# An antibody Fv at the helical surface of SUVR2

The target was a segment of SUVR2, an inactive histone-lysine N-methyltransferase from flowering plants (Pentapetalae). Its site combined nonpolar and charged helical surfaces with neighboring acidic loop residues. All structures and binding effects described here were computed, and none was measured.

Target sequence: MNKKETKTRVANAFRAMKAIGISEDKVKPVLKSLLILYDKNWALIEEENYRALADAIFERDELEAAEQSKKKIVNSQTTIRKKQPRQLKSLSGR

Starting Fv: VH: QVQLVQSEAEVKKPGSSVKVSCKASGGTLNFYLISWVRQAPGQGLEWMGGISPYSGTTNYAQKFQGRVTITADKSTSTAYMELSSLRSEDTAVYYCARMKLSVYGGVSAGFDYWGQGTLVTVSS VL: DIQMTQSPSSLSASVGDRVTITCRASQSILNLLNWYQQKPGKAPKLLIYAASRLQSGVPSRFSGSGSGTDFTLTISSLQPEDFATYYCQQPMGLKFTFGQGTKVEIK

Modelled complex:
Amino acid sequence: MNKKETKTRVANAFRAMKAIGISEDKVKPVLKSLLILYDKNWALIEEENYRALADAIFERDELEAAEQSKKKIVNSQTTIRKKQPRQLKSLSGR
Amino acid sequence: QVQLVQSEAEVKKPGSSVKVSCKASGGTLNFYLISWVRQAPGQGLEWMGGISPYSGTTNYAQKFQGRVTITADKSTSTAYMELSSLRSEDTAVYYCARMKLSVYGGVSAGFDYWGQGTLVTVSS
Amino acid sequence: DIQMTQSPSSLSASVGDRVTITCRASQSILNLLNWYQQKPGKAPKLLIYAASRLQSGVPSRFSGSGSGTDFTLTISSLQPEDFATYYCQQPMGLKFTFGQGTKVEIK
């Protein structure tokens, strides 16, 4: 696949994701990851109107949210247990 | 949840072919990669190839290129693996396994569901 | 093809022991590393994906670490049900390869 075809396929992926409200900066890292995993097999990315790409972006957001919740739980447990004079971290319900 | 149910054990002669089936019970094969992995007696796991049933895209391990054919029938949620020119060293348990295609950075890029395995015995 | 080399090929251990299994890839696979457990006569079971993430329902005594080429599976306190063969596996390019396996046996 030549460079012109690759640029077109990337642009089409960005446009498809923009149509459902997903910005380029969220798409780019996930698209790169899928291209590595699929050995640049664009058919797998493009099938079902980019379903694999959209679902992978959603999965990324879920993982990042889960990691943020774990960090808040650890910080809360450490702060409460040590009774430190430092400012208590804001505990959000997550 | 989805189960992968494979066809029954087979005894084959050298030089013949075998076709093993893998049916998704309670679901669909679409949006997954269906792979075939074999295990000779007392040996490790060996990936043979896979298929995306939605597009029909296949990928094969080089060792099996030319001898293995993987197909899928979306209407029956069934994948098939055919291995030709059988030899005694092809005696193994053949598993089908599933991977979700919509993953990020390899997260969940493992085979989370496996069939029960199909013993294929090649003997004269 | 990306070759996966496990060490050791087998080990003997007692209930309660800390067990460590290593896996080395012939080239960088980022964090794209899965671990499976297999008991005799059964299909493999996914334990860990993305090098360090536990599959749902897997006990917390299992952990994974590593990135690039060197990866480790650790069982912090071996239980009777953990005697099995363990496999690492990489998924890059959808051309999967497994390590040769590590058999964990009762002392």
């Amino acid at each position: 696949m030549n460079k012109k075809e690759t640029k077109t396929r990337v642009a089409n992926a960005f446009r498809a994701m923009k149509a459902i409200g997903i910005s380029e900066d969220k798409v780019k890292p996930v698209l790169k990851s899928l291209l590595i995993l699929y050995d640049k097999n664009w058919a797998l990315i493009e099938e079902e109107n980019y379903r694999a790409l959209a679902d992978a972006i959603f999965e990324r957001d879920e993982l990042e949210a889960a990691e943020q919740s774990k960090k808040k739980i650890v910080n809360s447990q450490t702060t409460i247990r040590k009774k430190q004079p430092r400012q208590l971290k804001s505990l959000s319900g997550r | 949840q989805v189960q992968l149910v494979q066809s029954e054990a087979e005894v084959k002669k050298p030089g013949s072919s075998v076709k093993v089936s893998c049916k998704a019970s309670g679901g669909t094969l679409n949006f997954y990669l269906i792979s075939w992995v074999r295990q000779a007696p007392g040996q490790g796991l060996e990936w043979m190839g896979g298929i995306s049933p939605y597009s029909g895209t296949t990928n094969y391990a080089q060792k099996f290129q030319g001898r293995v054919t993987i197909t899928a029938d979306k209407s029956t949620s069934t994948a098939y693996m055919e291995l030709s020119s059988l030899r005694s060293e092809d005696t193994a348990v053949y598993y089908c396994a599933r991977m979700k295609l919509s993953v990020y950075g390899g997260v969940s890029a493992g085979f989370d569901y496996w069939g029960q395995g199909t013993l294929v015995t090649v003997s004269s | 093809d990306i070759q996966m080399t496990q060490s050791p090929s087998s080990l003997s251990a007692s209930v309660g022991d800390r067990v460590t299994i290593t896996c080395r890839a012939s080239q960088s696979i980022l964090n794209l590393l899965n671990w499976y457990q297999q008991k005799p006569g059964k299909a493999p079971k996914l334990l860990i994906y993305a090098a360090s993430r536990l599959q749902s329902g897997v006990p917390s005594r299992f952990s994974g670490s590593g990135s690039g080429t060197d990866f480790t599976l650790t069982i912090s306190s071996l239980q009777p049900e953990d005697f099995a063969t363990y496999y690492c596996q990489q998924p890059m390019g959808l051309k999967f390869t497994f390590g040769q396996g590590t058999k964990v046996e009762i002392k």

Antibody residues carry the prefix H: (heavy chain) or L: (light chain), and target residues carry none. Numbering is sequential along each chain.

In the starting model, CDR-H1 and CDR-H2 met Glu47, Glu48 and Arg51, CDR-H3 lay across the helices, and CDR-L3 met Leu37 and Tyr38. Each variant was made from the running best, initially this Fv, and compared with it.

## The heavy-chain loops

The mutation H:S52Q was predicted to impair binding. In CDR-H2, the hydroxyl of H:Ser52 had formed a hydrogen bond with Glu47, whereas the glutamine variant could not be placed reliably on the target. Glutamine can also donate hydrogen bonds, but it was probably too long for a carboxylate already within reach of serine.

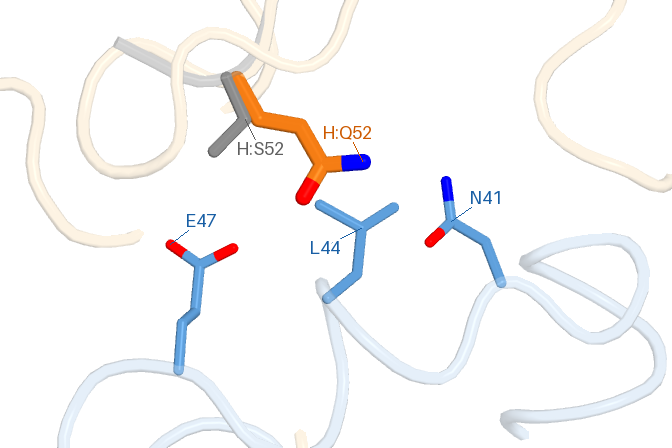
H:S52Q is overlaid on the earlier pose near Asn41, Leu44 and Glu47, with the old side chain gray, the new one orange and target residues blue. These views use one predicted model apiece and draw its polar contacts as dashes; the description keeps to bonds found in a majority of the models.

The calculation disfavored H:L33Y + H:V103I + H:Y104F + H:A109S. In CDR-H3, H:Tyr104 had rested against Val30, Ser33, Ala56 and Arg60, and H:Ala109 against Leu37. H:Val103 had only grazed the helices, and H:Leu33 in CDR-H1 had no persistent contact. No dependable pose emerged. A hydroxyl beside nonpolar Leu37 may have been costly, but the four effects could not be separated.

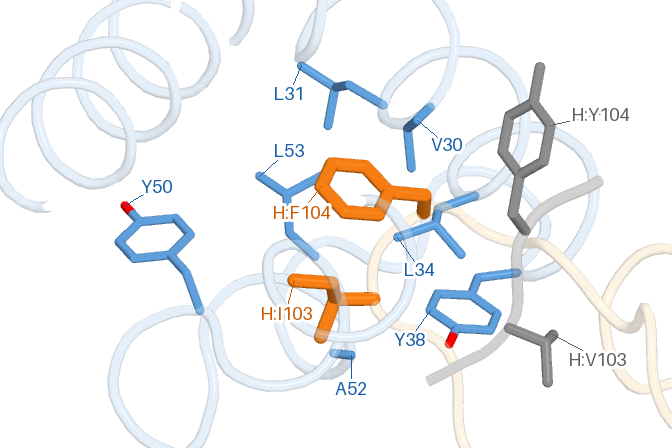
H:Y104F and H:V103I are overlaid on the earlier pose near Val30, Leu34, Tyr38 and Ala52.

H:F31S + H:I34V + H:T57I + H:V103S was predicted to be beneficial and became the running best. In CDR-H1, the ring of H:Phe31 had leaned on Glu48 and Arg51; serine hydrogen-bonded to both, plausibly a better match for charged partners. In CDR-H2, H:Thr57 had skimmed Asn41, Ala43 and Leu44, and isoleucine settled against the nonpolar latter two. H:Val34, like the isoleucine it replaced, made no lasting contact. H:Ser103 kept a faint contact with Glu59 but lost those with Leu34, Leu37 and Ala56. The gain belonged to the set as a whole.

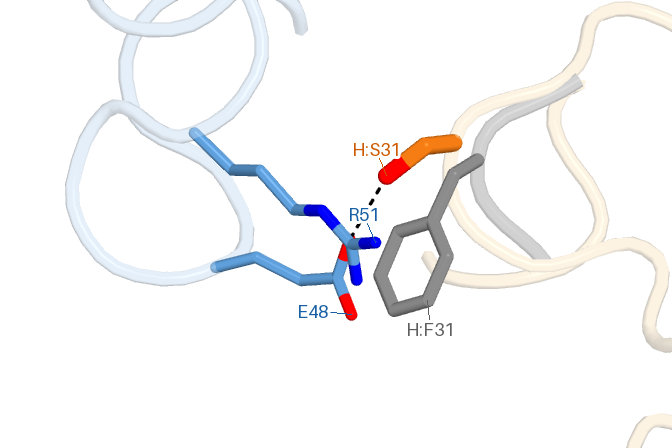
H:F31S is shown with Glu48 and Arg51.

## CDR-H2 and the flanks of the site

For H:Y54Q + L:L30T + L:G93V, the predicted effect was strongly negative. H:Tyr54 had covered Glu47 and Glu48, L:Leu30 in CDR-L1 had touched Ile36, and L:Gly93 in CDR-L3 had shared a main-chain hydrogen bond with Leu37. The variant had no well-defined binding mode. Loss of either packing surface, or crowding by valine at the backbone contact, could have contributed.

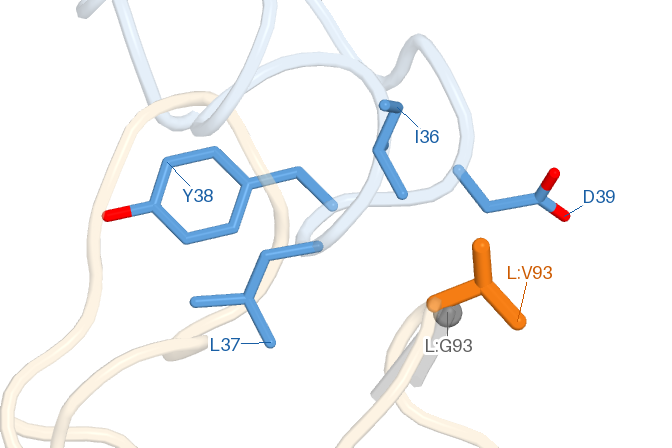
L:G93V is overlaid on the earlier pose beside Ile36, Leu37, Tyr38 and Asp39.

H:I57V was predicted to be neutral, and the running best kept isoleucine. Valine, one carbon smaller, still lay against Leu44 but no longer against Ala43. This suggested that the Ala43 contact added little, and that either branched aliphatic residue suited the patch.

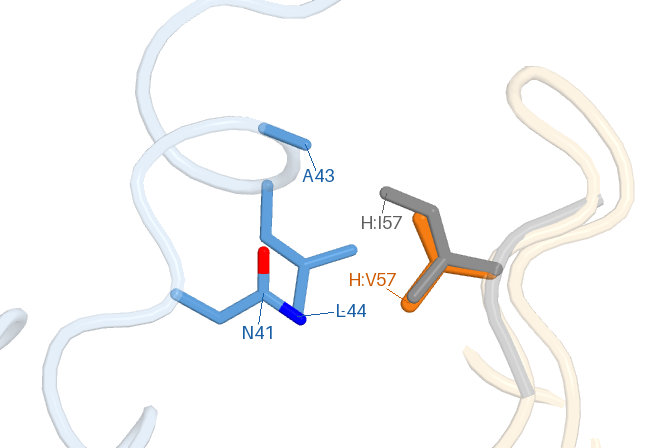
H:I57V is shown with Asn41, Ala43 and Leu44.

The calculation strongly favored H:L33R + H:Y54F + H:G106E, which was carried forward. H:Glu106 in CDR-H3 formed a hydrogen bond with the target's Ser33, where glycine had made no steady contact. H:Phe54 stayed against Glu47 and Glu48, so that packing did not require the tyrosine hydroxyl. H:Arg33, replacing a leucine with no regular partner, just reached Leu44.

The pose also shifted. H:Met99 gained packing against Tyr38, H:Leu101 against Ala52 and H:Val107 against Val30. Meanwhile, H:Leu101 lost its backbone hydrogen bond to Tyr38, and H:Ser102 left Ala52 and Asp55. The benefit may have come partly from this more hydrophobic seating of CDR-H3, although no single mutation could be credited.

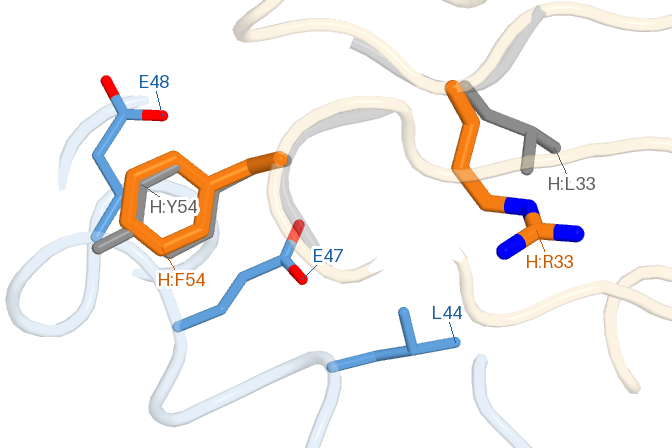
H:Y54F and H:L33R are shown near Leu44, Glu47 and Glu48, with the old binder overlaid on the new pose.

## CDR-L3 and Leu37

L:P91F was predicted to be highly damaging. Phenylalanine contacted Leu37, as proline had, but the antibody moved. Although L:Leu94 picked up packing against Leu37, the hydrogen bond from H:Ser31 to Glu48 disappeared, as did the contacts of H:Met99 with Tyr38 and H:Val107 with Val30. The larger ring was apparently accommodated at the expense of the heavy chain's fit.

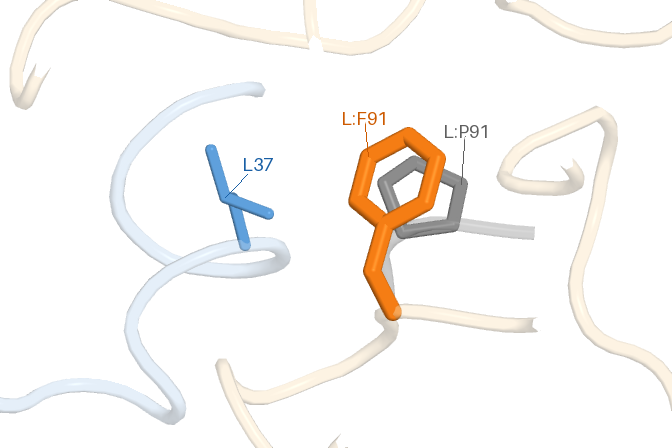
L:P91F is shown with Leu37.

H:Y32E + H:S103A + H:E106I + L:G93L was predicted to impair binding severely. In the running best, H:Tyr32 had lain against Arg60 and hydrogen-bonded to it and to Glu64, while H:Glu106 had bonded to Ser33 and L:Gly93 to the Leu37 backbone. H:Ser103 had made only glancing contacts. With three hydrogen-bonding positions changed together and no trustworthy pose for the variant, the cause remained unresolved.

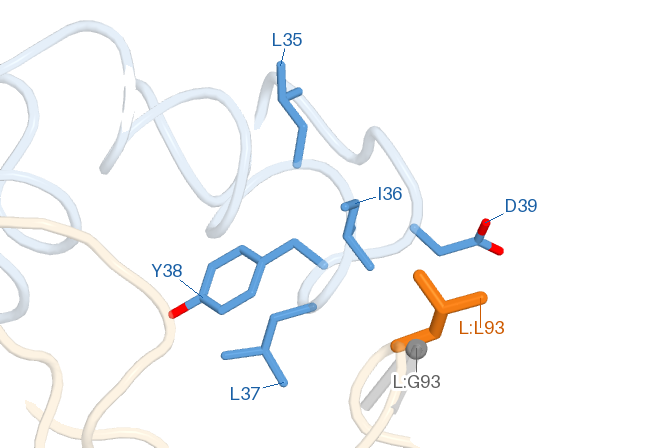
L:G93L is overlaid on the earlier pose beside the stretch from Leu35 to Asp39.

L:P91T was strongly disfavored by the calculation. Proline had sat against Leu37, and with threonine the complex could not be modelled with confidence. Since both a large aromatic residue and a small polar one had fared badly here, bulk alone was an unlikely explanation. Proline probably supplied a compact nonpolar surface while also restraining the shape of CDR-L3.

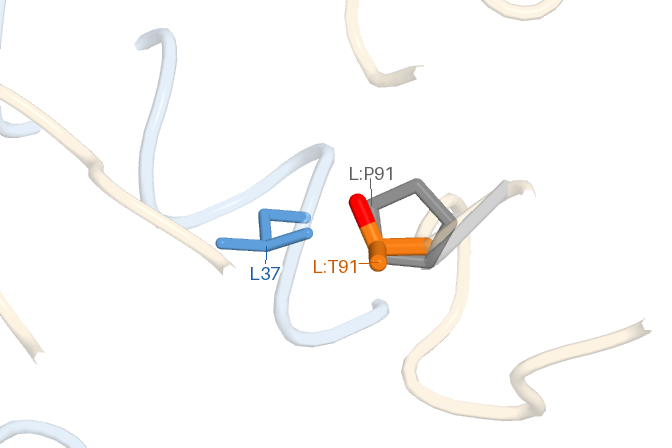
L:P91T is overlaid on the earlier pose next to Leu37.

## The two CDR3 loops along the helices

H:S103V was predicted to improve binding and entered the running best. Serine had only brushed Val30, Ala56 and Glu59, whereas valine fitted against Ala56, Glu59 and Arg60, presumably using the alanine methyl group and the aliphatic stems of the charged residues. Elsewhere, H:Ser31 gained packing against Arg51 and H:Tyr104 against Leu63, and L:Arg53 in CDR-L2 formed a salt bridge with Glu67. This mutation restored the starting residue, showing that a change inherited from a favored set could be worth undoing in a later design.

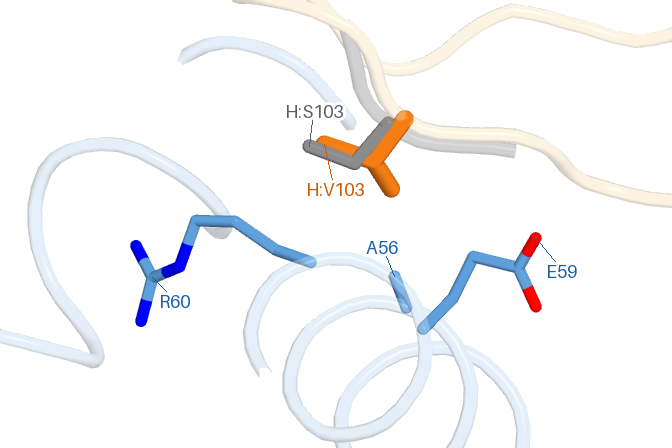
H:S103V is shown with Ala56, Glu59 and Arg60, with the old binder overlaid on the new pose.

The predicted effect of L:G93T was large and negative. Glycine had bonded to Leu37 backbone to backbone, and threonine left the antibody without a convincing placement. Valine and leucine had appeared here only alongside other mutations, so this variant isolated the position. All three results fitted the idea that the close approach required either the absence of a side chain or backbone angles that glycine adopts most easily.

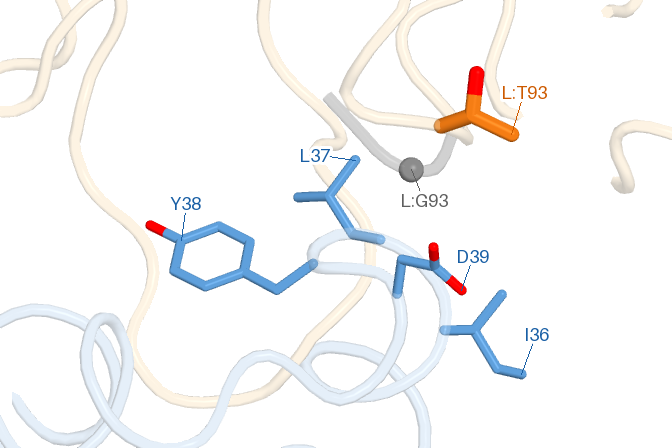
L:G93T is overlaid on the earlier pose near Ile36, Leu37, Tyr38 and Asp39.

H:S102A was predicted to be tolerated, with no appreciable change, and serine was retained. Both side chains made only marginal contact with Glu59. The hydroxyl therefore seemed to contribute little in this pose.

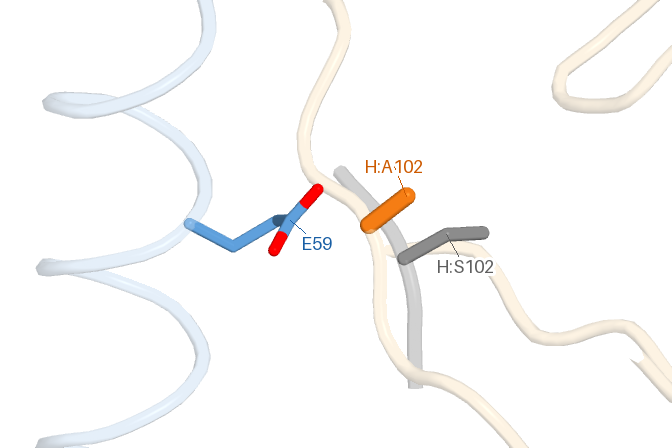
H:S102A is shown with Glu59.

H:L101M + H:V107M + L:R53I + L:L94I was predicted to be severely deleterious. H:Leu101 had contacted Ala52, and H:Val107 had nestled among Val30, Ser33, Leu34 and Ala56, with a backbone hydrogen bond to Ser33. L:Arg53 had paired with Glu67, while L:Leu94 had rested on Tyr38 and bonded to the Leu37 backbone. The new pose was too uncertain to interpret. Isoleucine could not preserve the salt bridge, and methionine may have overfilled the space around H:Val107, but neither change was tested alone.

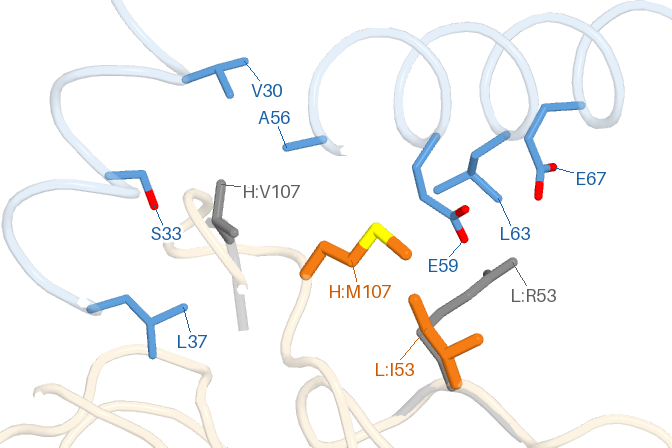
H:V107M and L:R53I are overlaid on the earlier pose with Val30, Ser33, Ala56, Leu63 and Glu67.

## Tyr38 and its surroundings

The calculation heavily disfavored L:L94D. Leucine had combined a main-chain hydrogen bond to Leu37 with side-chain packing against Tyr38, and aspartate yielded no reliable complex. Although similarly branched, aspartate would have brought a charge against the aromatic ring and near Asp39, probably at a cost in desolvation and repulsion.

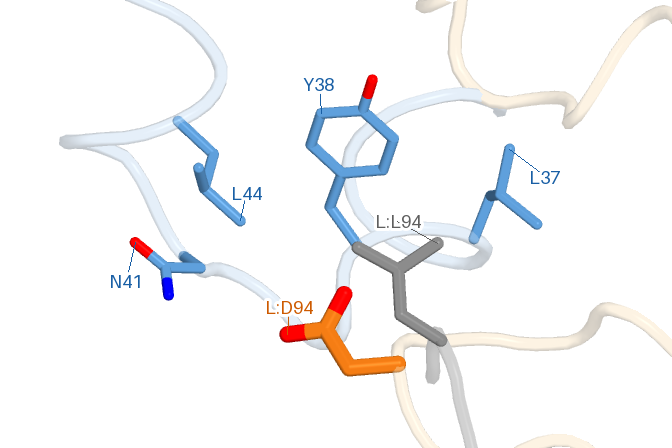
L:L94D is overlaid on the earlier pose near Leu37, Tyr38, Asn41 and Leu44.

H:R33E + H:S52Y + L:L94Y was predicted to impair binding greatly. H:Arg33 had lightly touched Leu44, H:Ser52 had bonded to Glu47, and L:Leu94 had engaged Leu37 and Tyr38. The variant's own contacts could not be established. The tyrosines may have crowded both sites, and glutamate may have been repelled by the acidic loop, but their shares in the loss were unknown.

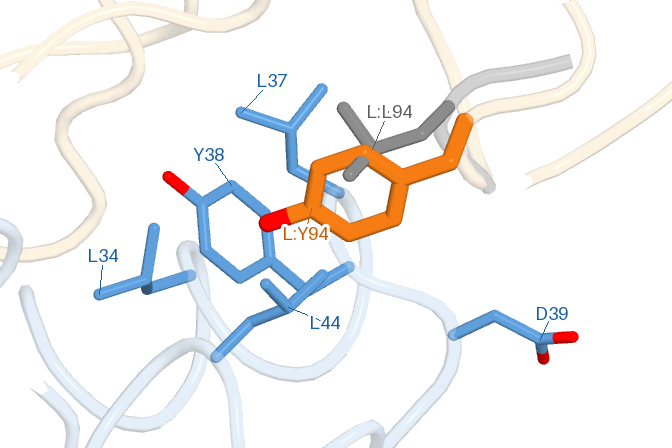
L:L94Y is overlaid on the earlier pose among Leu34, Leu37, Tyr38, Asp39 and Leu44.

## The interface as a whole

The best design overall was H:F31S + H:L33R + H:I34V + H:Y54F + H:T57I + H:G106E, with the light chain unchanged. The calculation strongly favored it over the starting Fv, and its interface was modelled with confidence.

Final Fv: VH: QVQLVQSEAEVKKPGSSVKVSCKASGGTLNSYRVSWVRQAPGQGLEWMGGISPFSGITNYAQKFQGRVTITADKSTSTAYMELSSLRSEDTAVYYCARMKLSVYGEVSAGFDYWGQGTLVTVSS VL: DIQMTQSPSSLSASVGDRVTITCRASQSILNLLNWYQQKPGKAPKLLIYAASRLQSGVPSRFSGSGSGTDFTLTISSLQPEDFATYYCQQPMGLKFTFGQGTKVEIK

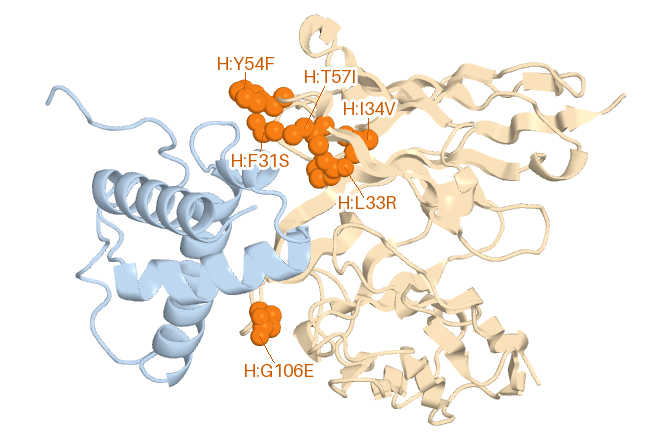
The final complex is shown with the target pale blue, the antibody pale orange and side chains that differ from the start as orange spheres.

The predictions favored a binder with a close-fitting nonpolar center. At Leu37 and Tyr38, this meant proline at L:91, glycine at L:93 and leucine at L:94, the last two hydrogen-bonding to the target's backbone, with H:Met99 and H:Ala109 packed alongside. Against the helices, valine was preferred to serine at H:103, and H:Leu101, H:Tyr104 and H:Val107 extended the hydrophobic contact.

Around that center, the favored design offered small hydroxyl side chains at H:31, H:52 and H:55 to the charged patch of Glu47, Glu48 and Arg51. It also placed an aromatic ring at H:54, a branched aliphatic residue at H:57, a hydrogen-bond acceptor at H:106 for Ser33 and a positive charge at L:53 for Glu67. Most of these outer preferences rested on modelled contacts or combined mutations.

Small trims at H:57 and H:102 were predicted to be tolerated. The predictions argued against a longer side chain at H:52 and, most strongly, against replacing L:Pro91, adding a branched side chain at L:93 or putting a negative charge at L:94.